# Nanobody substitutions at a helical site on a DUF2203 protein

An asparagine, set on a helix between hydrophobic and charged neighbors, marked the site studied on this DUF2203 domain-containing protein from Vulgatibacter.

Target sequence: MRYFSIEEANRMVPFLQQTFERIRFRSMELARAGMLLSQQGDRSLPGTPIPEDLADGHRRLRLRRDHLLSKIQEAIDNLTEVGVVVKRGDGLVDFPSRRGDRQVMLCWSFGEPAVDHWHELDDDFEGRQAILRPASFQRAYVN

Starting nanobody: DVQLQASGGGSVQAGGSLRLSCVASQNISNLFYMGWYRQVPGSQRERVALIWGGRTDYAGSVEGRFTISRDNAKNSIYLQMNNLKPEDSAVYYCRASGSSSYWGQGTQVTVSS

All structures and effects on binding described here were computed, not measured. Numbering is sequential along each chain and follows no antibody scheme. Every substitution was made in the binder, and each trial was built on the running best and compared with it.

## Trial 1: D57L + S97I

D57L + S97I, in CDR2 and CDR3, was predicted to bind worse than the starting design. Both substitutions replaced polar side chains with hydrophobic ones, but neither design could be placed reliably on the target, so contacts offered no explanation.

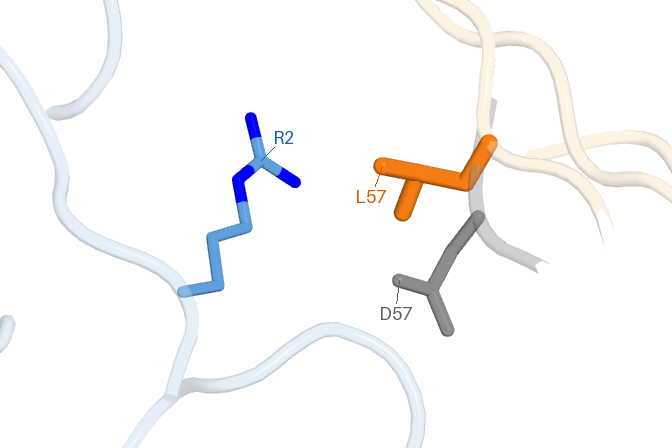
D57L near target R2, with the old side chain in gray, the new one in orange and the target residue in blue. In every panel, a dashed line is a polar contact in that particular model; the text goes by what most predictions agree on, which may be fewer bonds.

## Trial 2: W52Q

W52Q, in CDR2, was expected to hurt binding. It exchanged a large aromatic ring for a smaller amide, but the binding geometry remained too uncertain to suggest a cause.

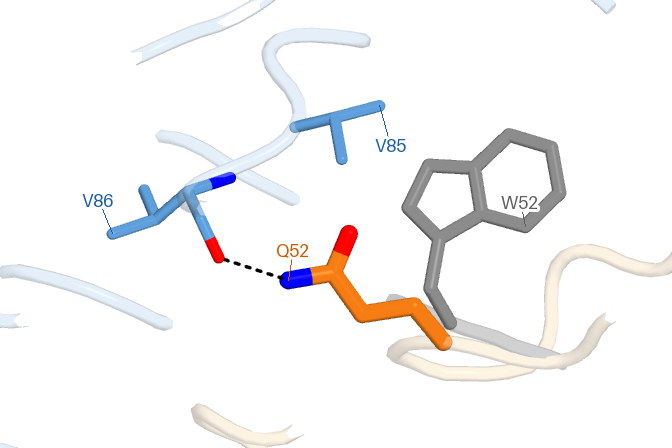
W52Q near target V85 and V86, with the old binder laid onto the new pose.

## Trial 3: Y33F + W52F + G98S

Y33F + W52F + G98S, one substitution in each CDR, left predicted binding about the same. There was still no dependable interface to interpret, and the starting design remained the running best.

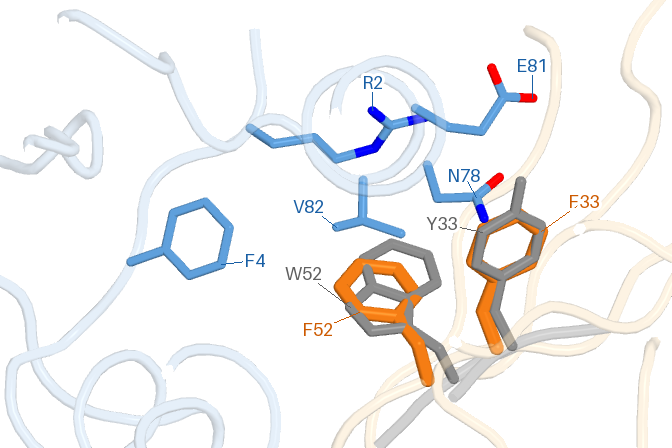
Y33F + W52F with target R2, F4, N78, E81 and V82.

## Trial 4: G98T + S99D + S101T

With G98T + S99D + S101T in CDR3, the nanobody was predicted to bind far better and became the running best. A credible interface now emerged. Binder D99 formed salt bridges with target R22 and R26, and its backbone hydrogen-bonded to target N78. Binder T101 hydrogen-bonded to target E74 and N78, while T98 only grazed the surface. An acid facing two arginines was a plausible source of the gain, although this trial did not separate the three substitutions.

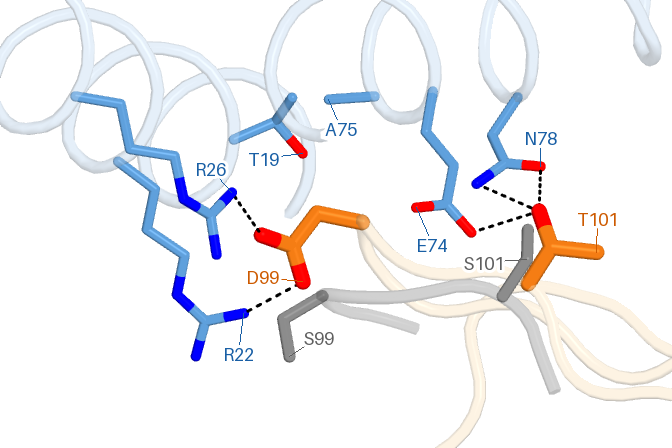
S99D + S101T with target R22, R26, E74 and N78.

## Trial 5: F32Y

F32Y, in CDR1, was expected to make little difference and was not kept. Phenylalanine had rested against the target's hydrophobic M12, F15, L79 and V82. Tyrosine retained only the F15 packing, adding hydrogen bonds to that residue's backbone and to target T19. Bonds to target N78 were also lost or rearranged, so gains and losses may have canceled.

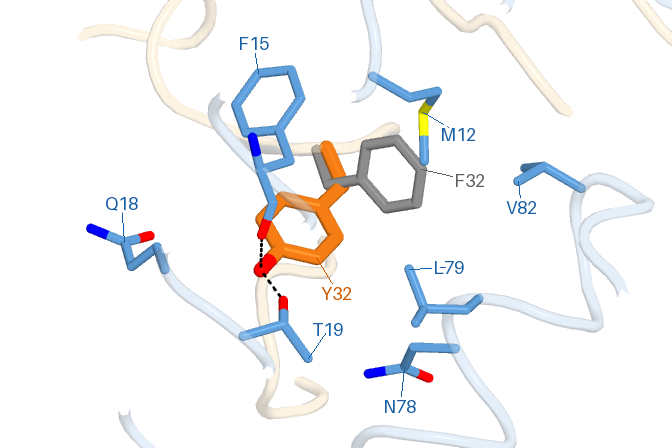
F32Y among target M12, F15, T19, L79 and V82.

## Trial 6: W52Q

W52Q was predicted to bind far better and was carried forward. Tryptophan had contacted target F4, M12 and V82. Glutamine kept only V82, and binder R55 now settled against target F4. Removing bulk may have let CDR2 fit more comfortably. The same substitution had been unfavorable in trial 2, so its value appeared to depend on the altered CDR3.

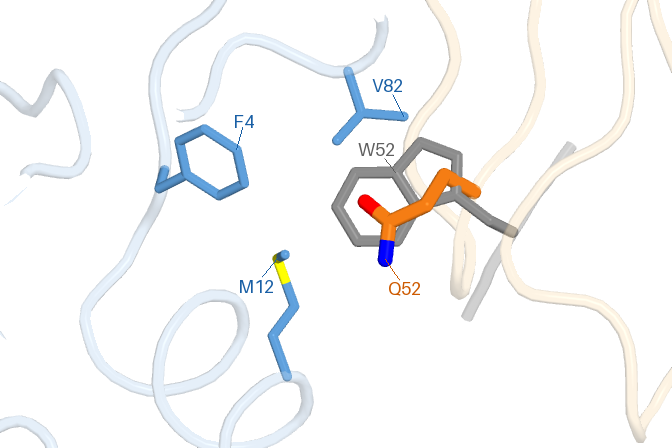
W52Q beside target F4, M12 and V82.

## Trial 7: Q52T + R55Y + R95K

Q52T + R55Y + R95K was expected to hurt binding greatly. Tyrosine at binder position 55 gave up arginine's salt bridge to target E8 and hydrogen bonds to the target backbone, while T52 scarcely reached target V82. In CDR3, K95 preserved the salt bridge to target E81 but lost the hydrogen bond to target N78. Any of these losses could have contributed.

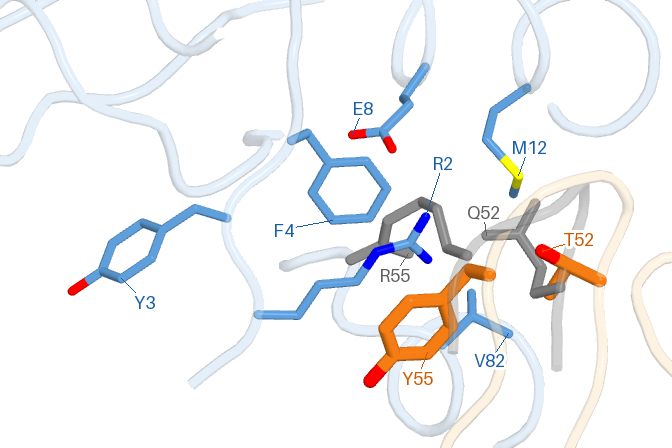
Q52T + R55Y with target R2, Y3, F4, E8 and V82.

## Trial 8: F32L + R55H

F32L + R55H was expected to help, and the pair entered the running best. Leucine stayed against target F15, L79 and V82, trading M12 for N78. Histidine shed most of arginine's contacts, including the salt bridge, but no longer held a full positive charge beside target R2, which gained a hydrogen bond from binder Q52. Reduced repulsion, a better fit at position 32, or both could have accounted for the result.

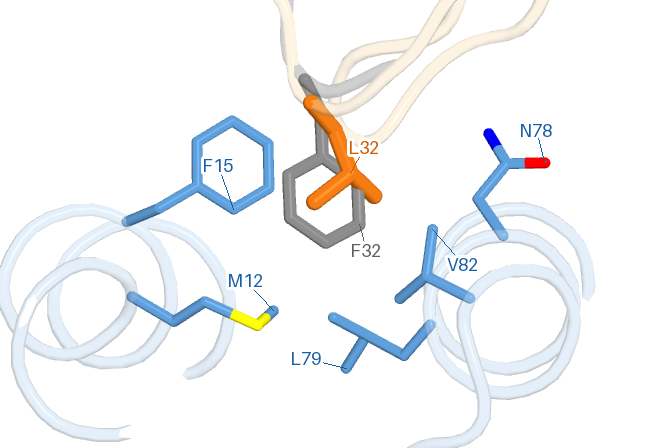
F32L among target M12, F15, N78, L79 and V82.

## Trial 9: Y33F + Q52N + S100T

Predicted binding was essentially unchanged by Y33F + Q52N + S100T, and the running best stood. These conservative substitutions preserved most contacts: binder F33 lay against target N78, E81 and V82, N52 still hydrogen-bonded to target R2, and T100 to target K71. Position 100 did lose its backbone bond to target N78.

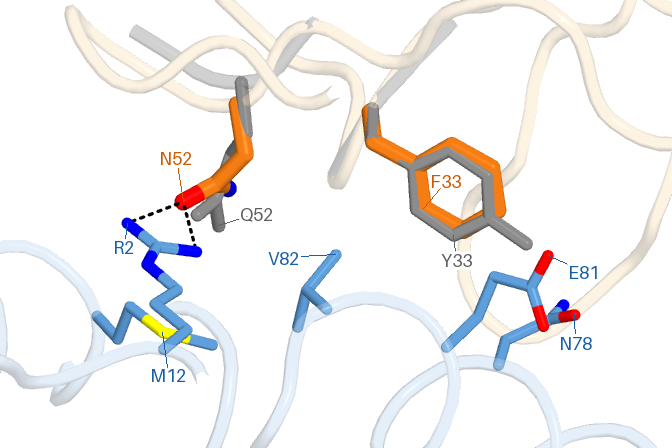
Y33F + Q52N with target R2, N78, E81 and V82.

## Trial 10: L32V + L50Y + T101N

The L32V + L50Y + T101N variant was predicted to bind far worse. The shorter valine reached target F15 but no longer N78, L79 or V82. Binder Y50 gained packing against target V82, whereas N101 lost the backbone hydrogen bond to target E74. Poorer coverage of the hydrophobic patch was one possible cause, though no substitution was tested alone.

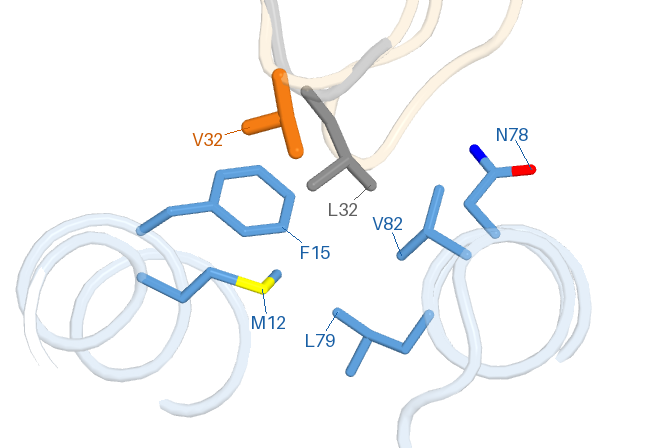
L32V with target M12, F15, N78, L79 and V82.

## Trial 11: D99N

D99N was expected to hurt binding severely. Asparagine has nearly the shape of aspartate but no charge, and the salt bridges to target R22 and R26 both disappeared. New hydrogen bonds, from binder N99 to target T19 and from binder S97 to target N78, apparently could not compensate. This pointed to charge as the key property at position 99.

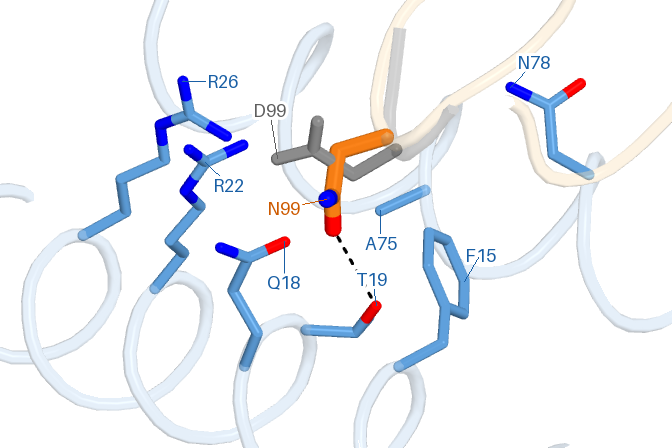
D99N near target T19, R22, R26 and A75.

## Trial 12: L32M + Y33F + S97A

L32M + Y33F + S97A was predicted to bind better and became the running best. The longer, flexible methionine reached target M12 and kept F15, N78 and L79, though it released V82. Binder F33 and A97 retained their packing without their hydroxyl groups, and framework R47 gained packing against target E81. A more hydrophobic surface may have suited this region, but the credit belonged to the three substitutions together.

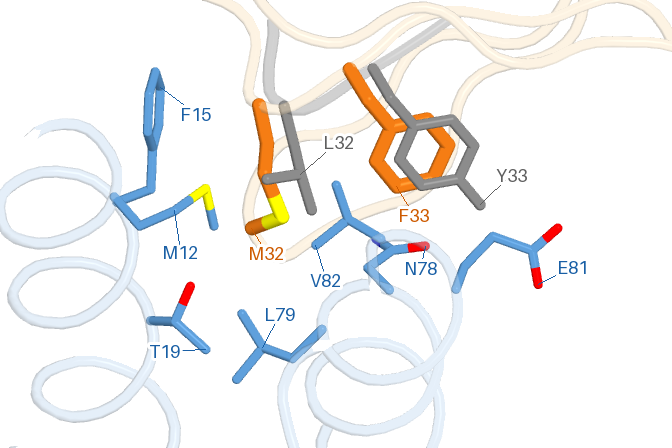
L32M + Y33F with target M12, F15, N78, L79, E81 and V82.

## Trial 13: N30R + L31S + H55T

N30R + L31S + H55T was expected to hurt. Binder positions 30 and 31 only brushed target F15 before and after, while T55 stayed against target R2 and added a hydrogen bond to target E8. The contacts did not explain the decline.

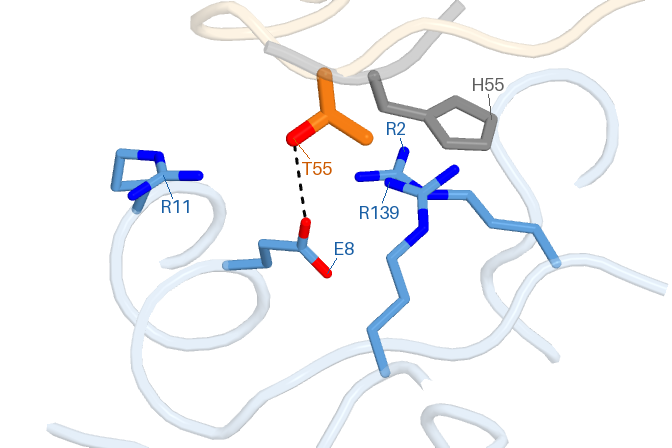
H55T near target R2, E8, R11 and R139.

## Trial 14: D99G

With D99G, the nanobody was predicted to bind much worse. Glycine lost the packing against target T19 and R22 and the salt bridges to R22 and R26. It may also have loosened the loop, but the missing charge was the explanation shared with D99N.

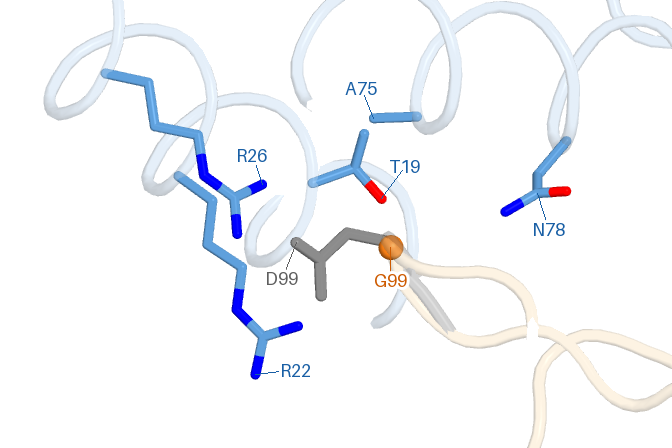
D99G with target T19, R22, R26, A75 and N78.

## Trial 15: R95E

R95E was expected to hurt binding badly. Arginine had formed a salt bridge with target E81 and a hydrogen bond with target N78, whereas the variant could not be positioned with confidence. Glutamate would have put one negative charge beside another, making repulsion a likely cause.

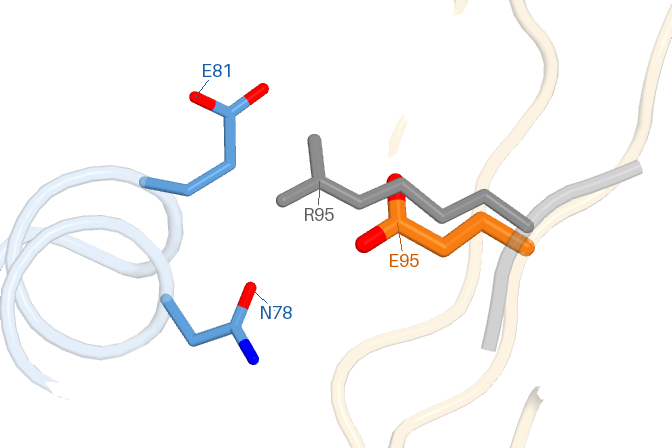
R95E near target N78 and E81, with the variant laid onto the earlier design's pose.

## Trial 16: T101D

The T101D variant was predicted to bind far worse. Aspartate kept threonine's hydrogen bonds to target E74 and N78 but brought a negative charge close to E74. That repulsion probably outweighed the preserved bonds: the side chain that suited binder position 99 met the opposite charge environment just two residues along the loop.

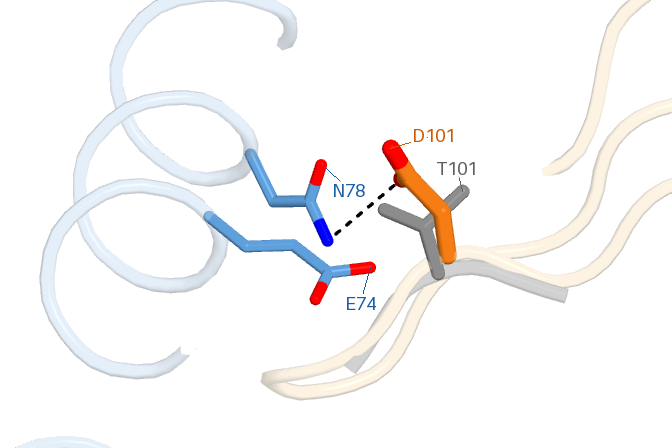
T101D beside target E74 and N78.

## Trial 17: M32Y + H55Y

M32Y + H55Y was expected to hurt by a wide margin. The binder shifted on the target, and Y32 only skimmed target F15 where methionine had covered the hydrophobic patch. Binder Y55 gained packing against target F4 and E8, but Q52 lost its contacts with target R2 and V82. Tyrosine at position 32 had been tolerated in trial 5, so the trouble may have lain with Y55, the pairing or the changed surroundings.

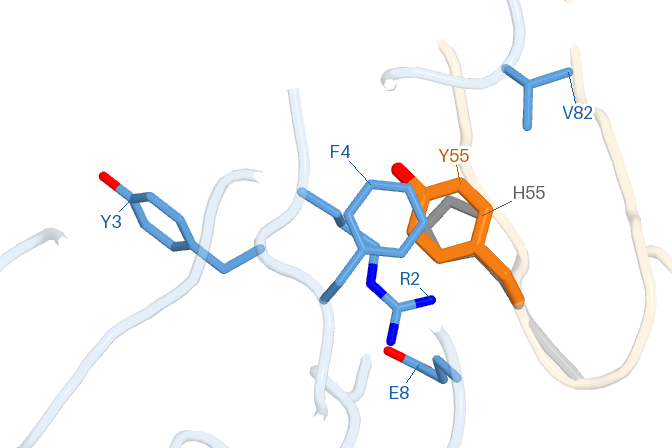
H55Y with target R2, F4, E8 and V82, with the old binder laid onto the new pose.

## The final design and what the target favors

The design from trial 12 was the overall best. It carried F32M + Y33F + W52Q + R55H + S97A + G98T + S99D + S101T, had a confidently modelled interface and was predicted to bind far better than the start.

Final nanobody: DVQLQASGGGSVQAGGSLRLSCVASQNISNLMFMGWYRQVPGSQRERVALIQGGHTDYAGSVEGRFTISRDNAKNSIYLQMNNLKPEDSAVYYCRAATDSTYWGQGTQVTVSS

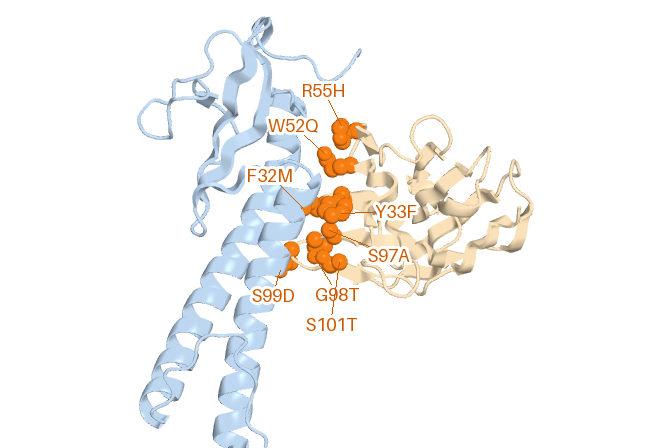
The final complex, with the target in pale blue, the binder in pale orange and side chains that differ from the start as orange spheres.

Above all, the predictions favored matching charges in CDR3: aspartate at binder position 99 for target R22 and R26, arginine at 95 for target E81, and a neutral hydrogen-bonding threonine at 101 beside target E74. Target N78 drew hydrogen bonds from binder R95 and T101 and from the backbone of T98 and S100. Framework Y37 and R47 also engaged target E81, though neither was varied.

In CDR1, the predictions favored methionine or leucine at 32 against the patch around target F15 and L79, with an aromatic ring at 33. In CDR2, they favored glutamine over tryptophan at 52 once CDR3 was in place, and histidine at 55 beside target R2. The preferences at 32, 33 and 55 rested on combined substitutions and were less certain.

The clearest things to avoid were losing the negative charge at 99 and placing an acid at 95 or 101. Valine at 32 and tyrosine at 55 also warranted caution, having appeared only in combinations predicted to bind far worse.